The target is a bacterial protein containing a DUF1330 domain. Its site is a mostly helical surface where small alanines lie among larger hydrophobic and polar side chains.

Target sequence: MAAYLVAFVTAHGLDWFSAYQANVPPIVRKHGGRYLAVPKSIPNAVEILEGMASAPGAIVLFSFPSMPAIKAFLADPNYAPYRNARIAATESTFFAFENDDGASQFLGQ

The binder is a nanobody, and it starts as: QLQLVESGGGLVQAGGSMRLSCAASRNIADMVAGWHRQAPGKQRELVAKIVDDSTIYADSVKGRFTISRDNTKNTVYLQMNSLKVEDTAVYYCAAHDFYSVADYWGQGTQVTVSS

Predicted starting complex, target first:
């Protein structure tokens, strides 16, 4: 069973990003997480293909072993300074979900 | 559990000032705290939030409103200056706890700005 974290991030400035990029990936790995997709470039990394909603500046996808692992990452005291700097400098929304084991019968898995 | 109780709302004339307080039932220093508002017929919107010593404001209130907190009193404040009729809304205190991954909301306090 895997859980997925989807991060929508729109930065108002980039002063926080260098330290975040250097220090956060090891913390993600500590909790069993992996980066699945990161934006190739910024800004304008996200295209709207349908609908009228505005796009975030970037979308980042992660997998983790479980929902508790995602929550433990987000609450990790070692992450807190970088998390708080991100929150202060960005409009961010994080979503998480687990695989639905029942859905595999619909996907031919 | 965390309880949030707002106070300080009421009727004020346009151009006036008002201070809202949010008393938390326990320490919230390591949480994101903030104020949201909901005007009649509108969706709830962020007004201001505070994380560590950083403050973030909606564009519509920048320069007029100030969020602050006193962690020794477990209290979050919203100082509202130069009030406009458009600021009329129910104001809600909110906090996000990363440990329990929970959002907490107060019951709200009415602010009415008359012309």
């Amino acid at each position: 069973m895997a859980a997925y974290l989807v991060a929508f991030v729109t930065a108002h400035g980039l002063d926080w990003f260098s330290a975040y990029q250097a220090n956060v990936p090891p913390i993600v790995r500590k909790h069993g997480g992996r980066y699945l997709a990161v934006p190739k470039s910024i800004p304008n990394a996200v295209e709207i293909l349908e609908g009228m909603a505005s796009a975030p500046g970037a979308i980042v996808l992660f997998s983790f072993p479980s929902m508790p692992a995602i929550k433990a990452f987000l609450a990790d005291p070692n992450y807190a300074p970088y998390r708080n700097a991100r929150i202060a400098a960005t409009e961010s929304t994080f979503f998480a979900f687990e695989n639905d084991d029942g859905a595999s019968q619909f996907l031919g898995q | 559990q965390l309880q949030l109780v707002e106070s300080g709302g009421g009727l004020v004339q346009a151009g006036g000032s008002m201070r809202l307080s949010c008393a938390a039932s326990r320490n919230i220093a390591d949480m994101v705290a903030g104020w949201h508002r909901q005007a009649p017929g509108k969706q709830r919107e962020l007004v201001a939030k505070i994380v560590d010593d950083s403050t973030i404001y909606a564009d519509s209130v920048k320069g007029r409103f100030t969020i602050s907190r006193d962690n020794t009193k477990n209290t979050v404040y919203l100082q509202m200056n130069s009030l406009k009729v458009e600021d009329t809304a129910v104001y809600y205190c909110a906090a996000h706890d990363f440990y329990s991954v929970a959002d907490y909301w107060g019951q709200g306090t009415q602010v009415t700005v008359s012309s």

All structures and binding outcomes here come from computational prediction, and none is measured in an experiment. Residues are numbered sequentially along each chain, not by an antibody scheme.

At the start, two binder loops meet the target. In CDR2, Val51 rests against target Asn84, Ile87 and Ala88, Asp52 hydrogen-bonds to Asn84, and Ile56 touches Ala88. In CDR3, Phe98 lies against target Ala75, Arg83 and Ile87, while Tyr99 meets Ala75 and Val101 meets Lys71. Each mutant is built on the best design so far and compared with it.

What happens with Ser54→Asn in CDR2 and Phe98→Tyr in CDR3?

Result: This mutant is expected to be a far weaker binder. Ser54 only grazes target Ala88, whereas Phe98 touches three target residues. With both replaced, the nanobody has no reliable placement on the target, and this mutant alone cannot separate the two effects.

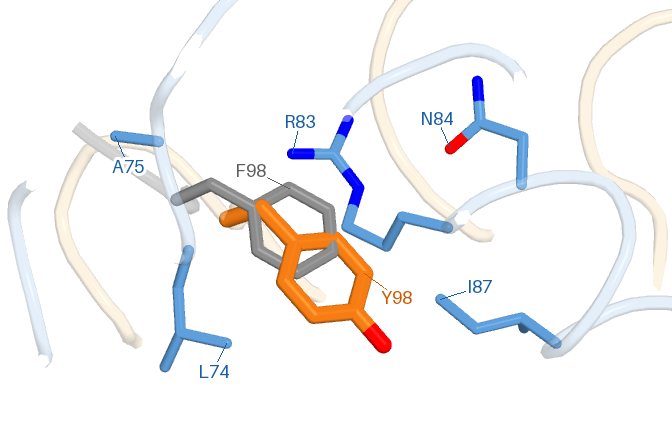
Phe98→Tyr beside target Ala75, Arg83 and Ile87, with the old side chain gray, the new one orange and target residues blue. These views use one predicted model apiece and draw its polar contacts as dashes; some don't hold up in repeat predictions, and the text doesn't count them.

What does Asp52→His do in CDR2?

Result: A much weaker binder is expected, with no trustworthy bound structure. Asp52 hydrogen-bonds to target Asn84, and a bulkier, mostly neutral histidine ring probably cannot reproduce the geometry of that short carboxylate.

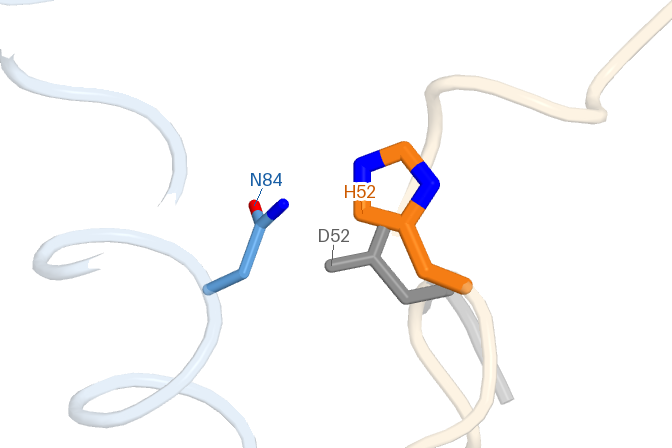
Asp52→His next to target Asn84.

How do Ala29→Val, Asp52→Glu, Ile56→Arg and Phe98→Leu fare together?

Result: They are expected to make a far weaker binder. Ala29, in CDR1, has no steady contact, but the other three cover target Asn84, Ala88 and the patch around Ile87. No convincing complex emerges, so no single edit can be blamed.

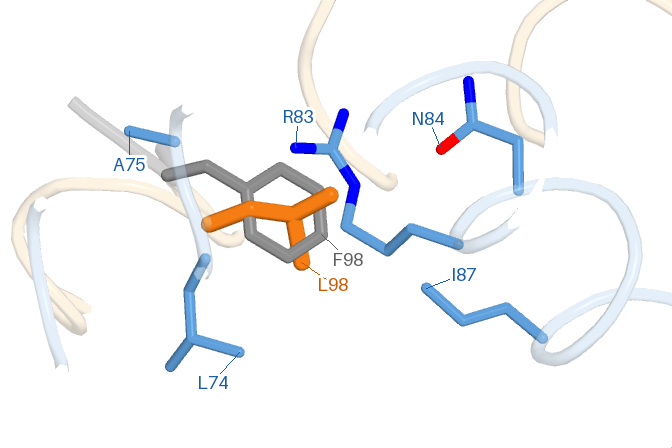
Phe98→Leu near target Ala75, Arg83 and Ile87, with the mutant laid onto the earlier design's pose.

What about Asp52→Leu, Ile56→Leu, Phe98→Ile and Val101→Gly?

Result: The expectation is a much weaker binder, whose position on the target is uncertain. Leucine cannot make Asp52's side-chain hydrogen bond to target Asn84, and glycine removes the side chain that meets target Lys71. Either loss could matter, as could the reshaped hydrophobic contacts at positions 56 and 98.

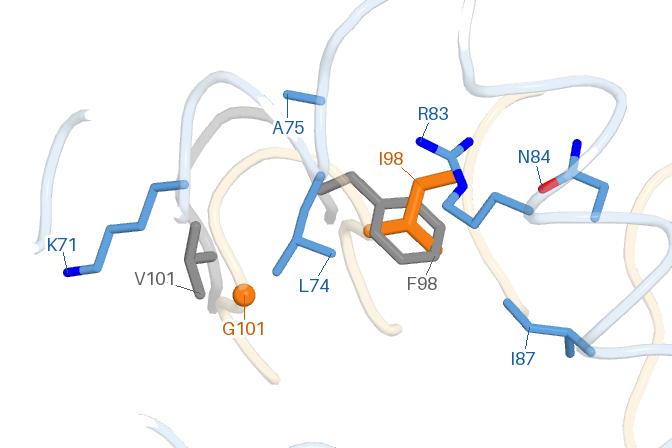
Phe98→Ile and Val101→Gly laid onto the earlier design's pose, near target Lys71, Ala75, Arg83 and Ile87.

What does Phe98→Tyr do by itself?

Result: This single mutant is expected to be a far weaker binder and cannot be placed reliably. Tyrosine adds only a hydroxyl to the ring lying against target Ala75, Arg83 and Ile87, which suggests that the group lacks room or a partner there. This edit could account for the first mutant's outcome too.

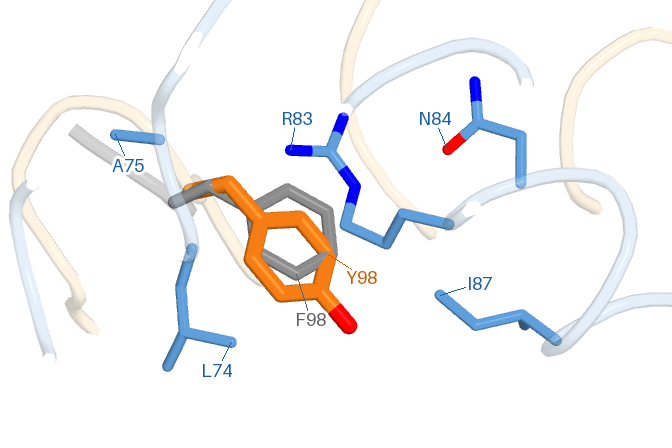
Phe98→Tyr among target Leu74, Ala75, Arg83, Asn84 and Ile87.

How does CDR2 respond to Ile56→Asp?

Result: The nanobody is expected to become a much weaker binder, without a dependable bound arrangement. Ile56 offers a hydrophobic surface to target Ala88. A short, negatively charged side chain may be costly to bring against that methyl group and nearby backbone carbonyls.

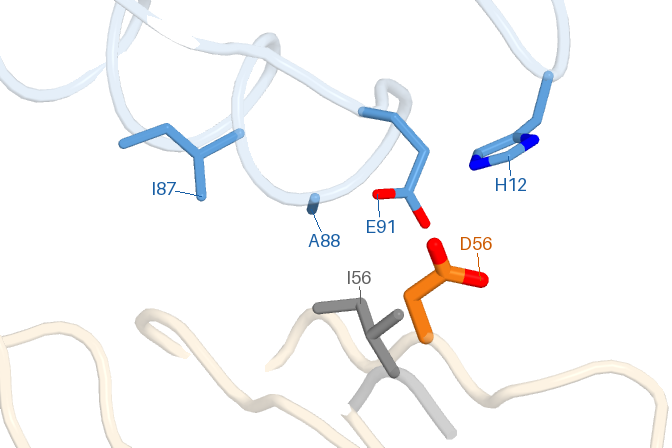
Ile56→Asp with target His12, Ile87, Ala88 and Glu91.

What follows from Val51→Ile and Asp52→Phe?

Result: A far weaker binder is expected from this pair. Val51 sits against target Asn84, Ile87 and Ala88, next to Asp52's hydrogen bond. Added bulk, loss of that bond, or both may explain why no credible complex is predicted.

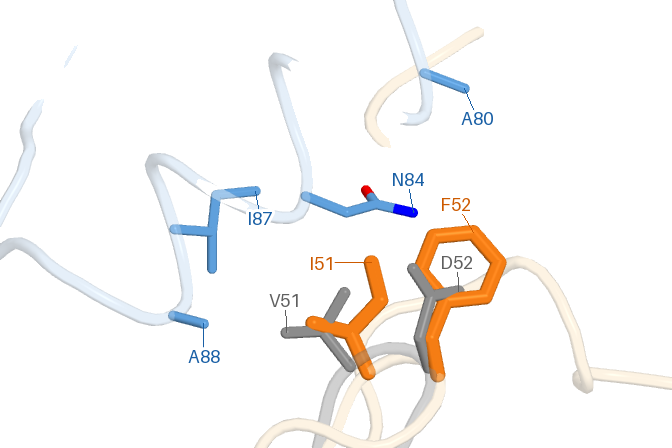
Val51→Ile and Asp52→Phe laid onto the earlier design's pose, near target Asn84, Ile87 and Ala88.

What if the only edits are Asp52→Glu and Phe98→Leu?

Result: This mutant is also expected to be a much weaker binder, with no settled placement. Glutamate keeps the charge but may overshoot target Asn84, while leucine offers less surface to target Ala75, Arg83 and Ile87. Their effects are not separated, and the starting design remains the best design so far.

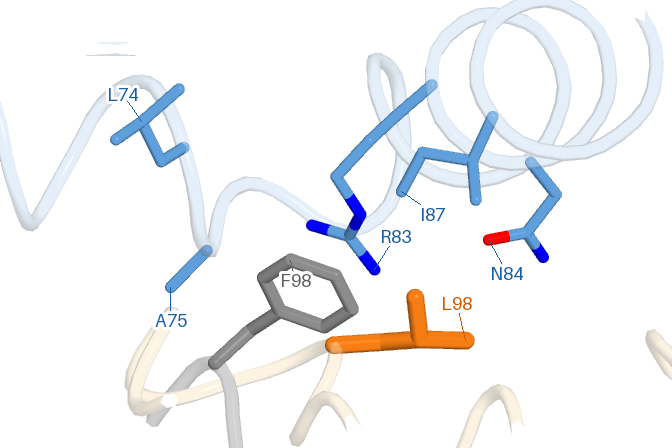
Phe98→Leu facing target Ala75, Arg83 and Ile87.

What comes of Ile56→Asn in CDR2 with Val101→Phe in CDR3?

Result: The mutant is expected to be a stronger binder, and both edits are carried forward. Asn56 exchanges a packing contact with target Ala88 for a hydrogen bond to its backbone. The larger Phe101 keeps target Lys71 and also reaches Leu74, a suitable partner for an aromatic ring. Binder Lys49, though unedited, gains hydrogen bonds to the backbone of target Ile87 and Thr90. All of these may contribute, and neither edit can take sole credit.

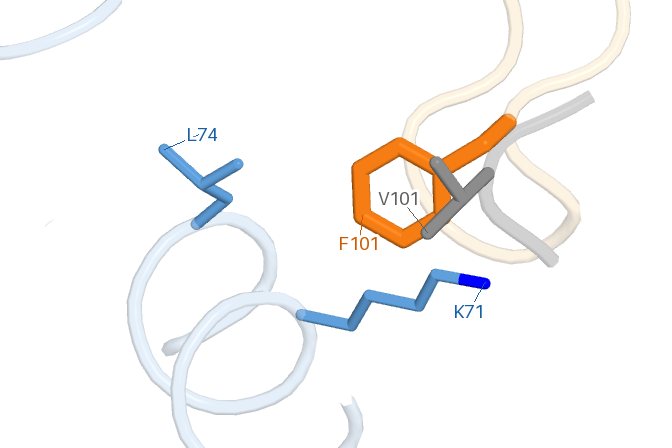
Val101→Phe beside target Lys71 and Leu74.

What is the effect of Ser54→Leu in CDR2?

Result: A stronger binder is expected, so Leu54 joins the best design so far. Where serine only brushes target Ala88, leucine lies against both Ala85 and Ala88. These alanines are about one helical turn apart, and their methyl groups probably form a shallow hydrophobic surface that leucine can cover.

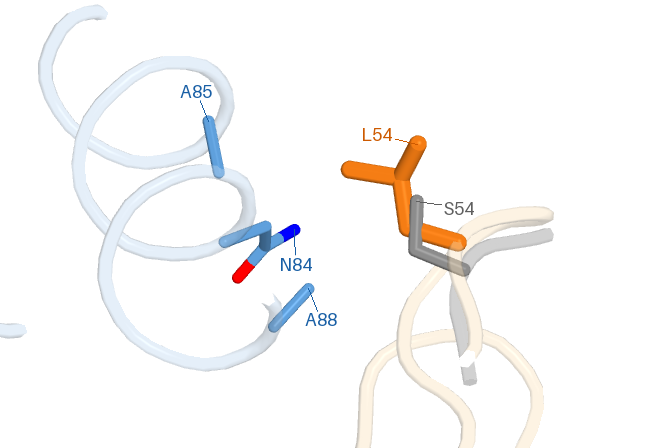
Ser54→Leu alongside target Asn84, Ala85 and Ala88.

How does Lys49→Asn in CDR2 play out?

Result: This edit is expected to give a weaker binder, and Lys49 stays. The long lysine hydrogen-bonds to the backbone of target Ile87 and Thr90. With asparagine, the nanobody sits differently and position 49 bonds to the backbone of target Ala75, plausibly because the shorter side chain cannot reach the original partners.

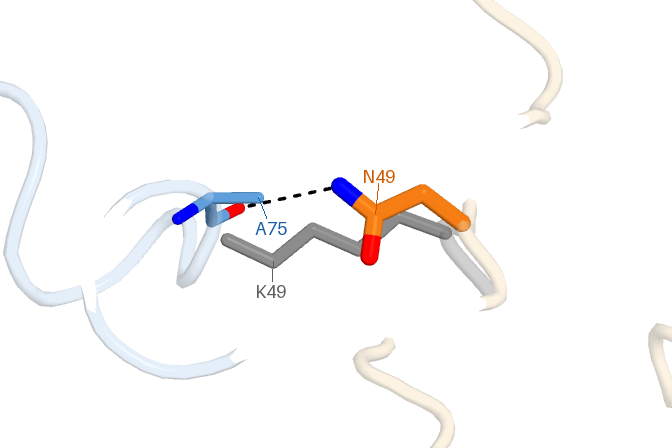
Lys49→Asn near target Ala75, with the old binder laid onto the new pose.

What do Val32→Asn, Val51→Tyr, Asn56→Leu and Phe98→Gln do together?

Result: The combination is expected to be a far weaker binder and has no reliable bound structure. Binder Val32 in CDR1, Val51 and Phe98 all touch target Ile87, so two of its hydrophobic partners turn polar and the third grows much larger. Leu56 also lacks asparagine's hydrogen-bonding amide. Any of these changes could be responsible.

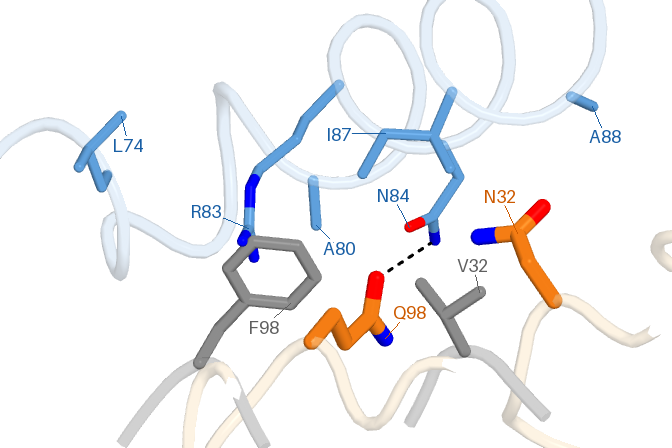
Phe98→Gln and Val32→Asn around target Arg83, Asn84, Ile87 and Ala88.

Where do Leu54→Ala, Phe98→Leu, Phe101→Leu and Asp103→Gln lead?

Result: They yield what is expected to be a much weaker binder, again with an uncertain placement. Three side chains shrink: those facing target Ala85 and Ala88, Arg83 and Ile87, and Lys71 and Leu74. Binder Asp103 has no steady contact, so lost packing is a plausible cause, though not an isolated one.

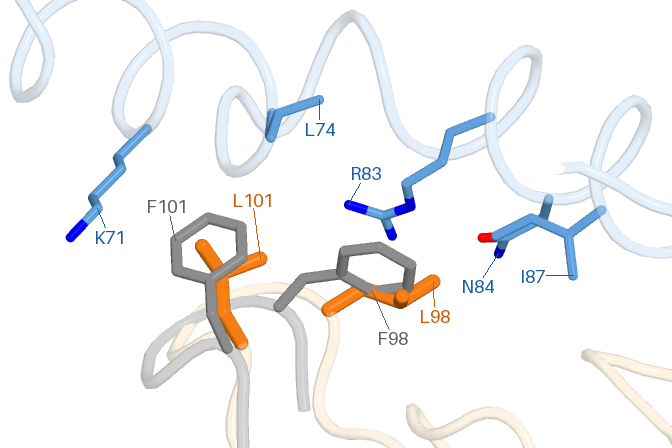
Phe98→Leu and Phe101→Leu with target Lys71, Leu74, Arg83 and Ile87.

How does CDR3 take Phe98→Leu with Tyr99→Leu?

Result: The mutant is expected to be a comparable binder, and it is not carried forward. Leu98 retains the contacts with target Arg83 and Ile87, while Leu99 settles against target Ala75, which tyrosine now only skims. Leucine is thus tolerated at 98 here, suggesting that the earlier losses involving it depend on accompanying edits or the surrounding sequence.

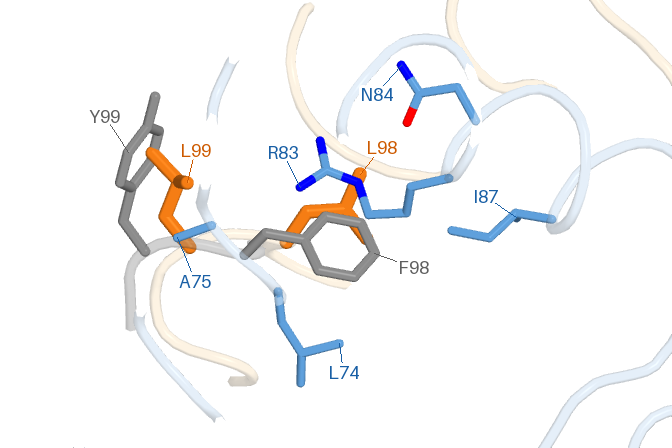
Phe98→Leu and Tyr99→Leu beside target Ala75, Arg83 and Ile87.

What happens when Asn56→Arg accompanies Tyr99→Leu?

Result: A binder of about the same strength is expected, leaving the best design so far unchanged. Arg56 gives up the backbone hydrogen bond to target Ala88 but rests against that residue, and it reaches target His12, in a loop, to pack and hydrogen-bond there. Binder Lys49 adds packing against target Ile87, while Leu99 makes no steady contact. Gains and losses may roughly cancel.

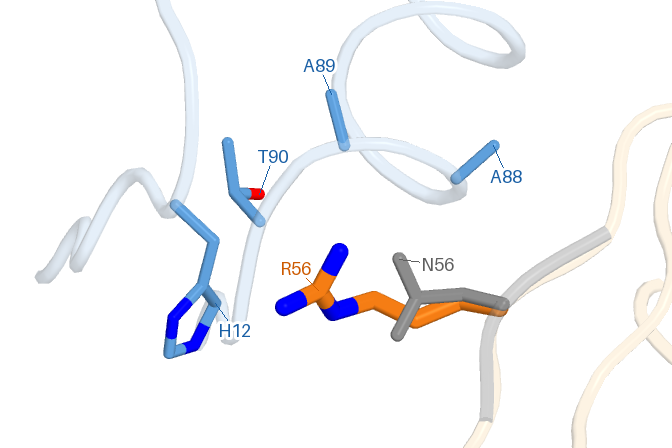
Asn56→Arg near target His12, Ala88, Ala89 and Thr90.

What do Ala33→Leu, Asn56→Arg, Phe98→Leu and Tyr99→Leu give in combination?

Result: This mutant is expected to be a stronger binder, and all four edits are kept. Arg56 again trades the backbone bond at target Ala88 for one to His12 and touches both residues. Leu99 meets target Ala75, while Leu98 keeps Arg83 but loses Ile87. Binder Asp52 stops packing against target Asn84 yet retains its hydrogen bond. Position 33 in CDR1 has no steady target contact before or after. The contacts do not explain the gain, and no edit is isolated.

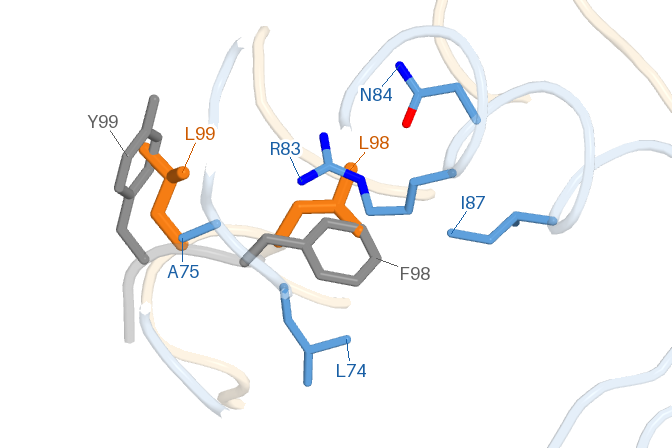
Phe98→Leu and Tyr99→Leu among target Leu74, Ala75, Arg83 and Ile87.

This last mutant is the best design overall and is expected to be a far stronger binder than the start, with a confidently predicted interface. It carries Ala33→Leu, Ser54→Leu, Ile56→Arg, Phe98→Leu, Tyr99→Leu and Val101→Phe.

Final sequence: QLQLVESGGGLVQAGGSMRLSCAASRNIADMVLGWHRQAPGKQRELVAKIVDDLTRYADSVKGRFTISRDNTKNTVYLQMNSLKVEDTAVYYCAAHDLLSFADYWGQGTQVTVSS

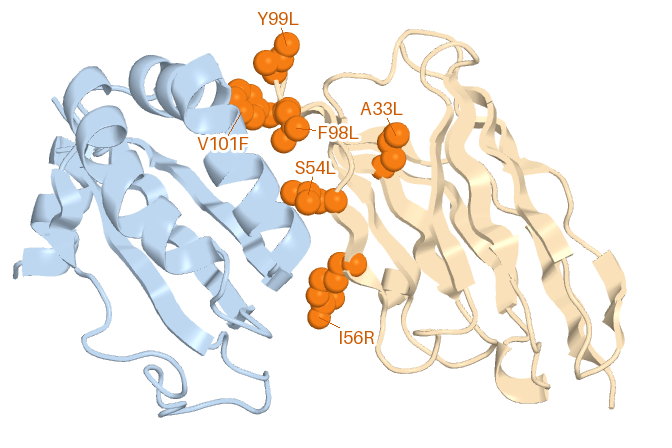
The whole final complex, with the target pale blue, the binder pale orange and side chains that differ from the start as orange spheres.

The predictions favor hydrophobic cover for this target's helices, joined by a few well-placed hydrogen bonds. Compact valines at binder positions 32 and 51 meet target Ile87, leucine at 54 covers target Ala85 and Ala88, and phenylalanine at 101 spans target Lys71 and Leu74. Position 98 suits phenylalanine or, in the later designs, leucine alongside Leu99. For polar contacts, the predictions favor a long Lys49 reaching the backbone of target Ile87 and Thr90, a short Asp52 facing target Asn84, and asparagine or arginine at 56, bonding to target Ala88 or His12 respectively.

Single edits argue against tyrosine at binder position 98, aspartate at 56, histidine at 52 and asparagine at 49. Every mutant that replaces Asp52 is predicted to bind far more weakly, although most carry other edits too. With less certainty about the cause, the predictions also disfavor surrounding target Ile87 with polar groups or shrinking several hydrophobic contacts at once.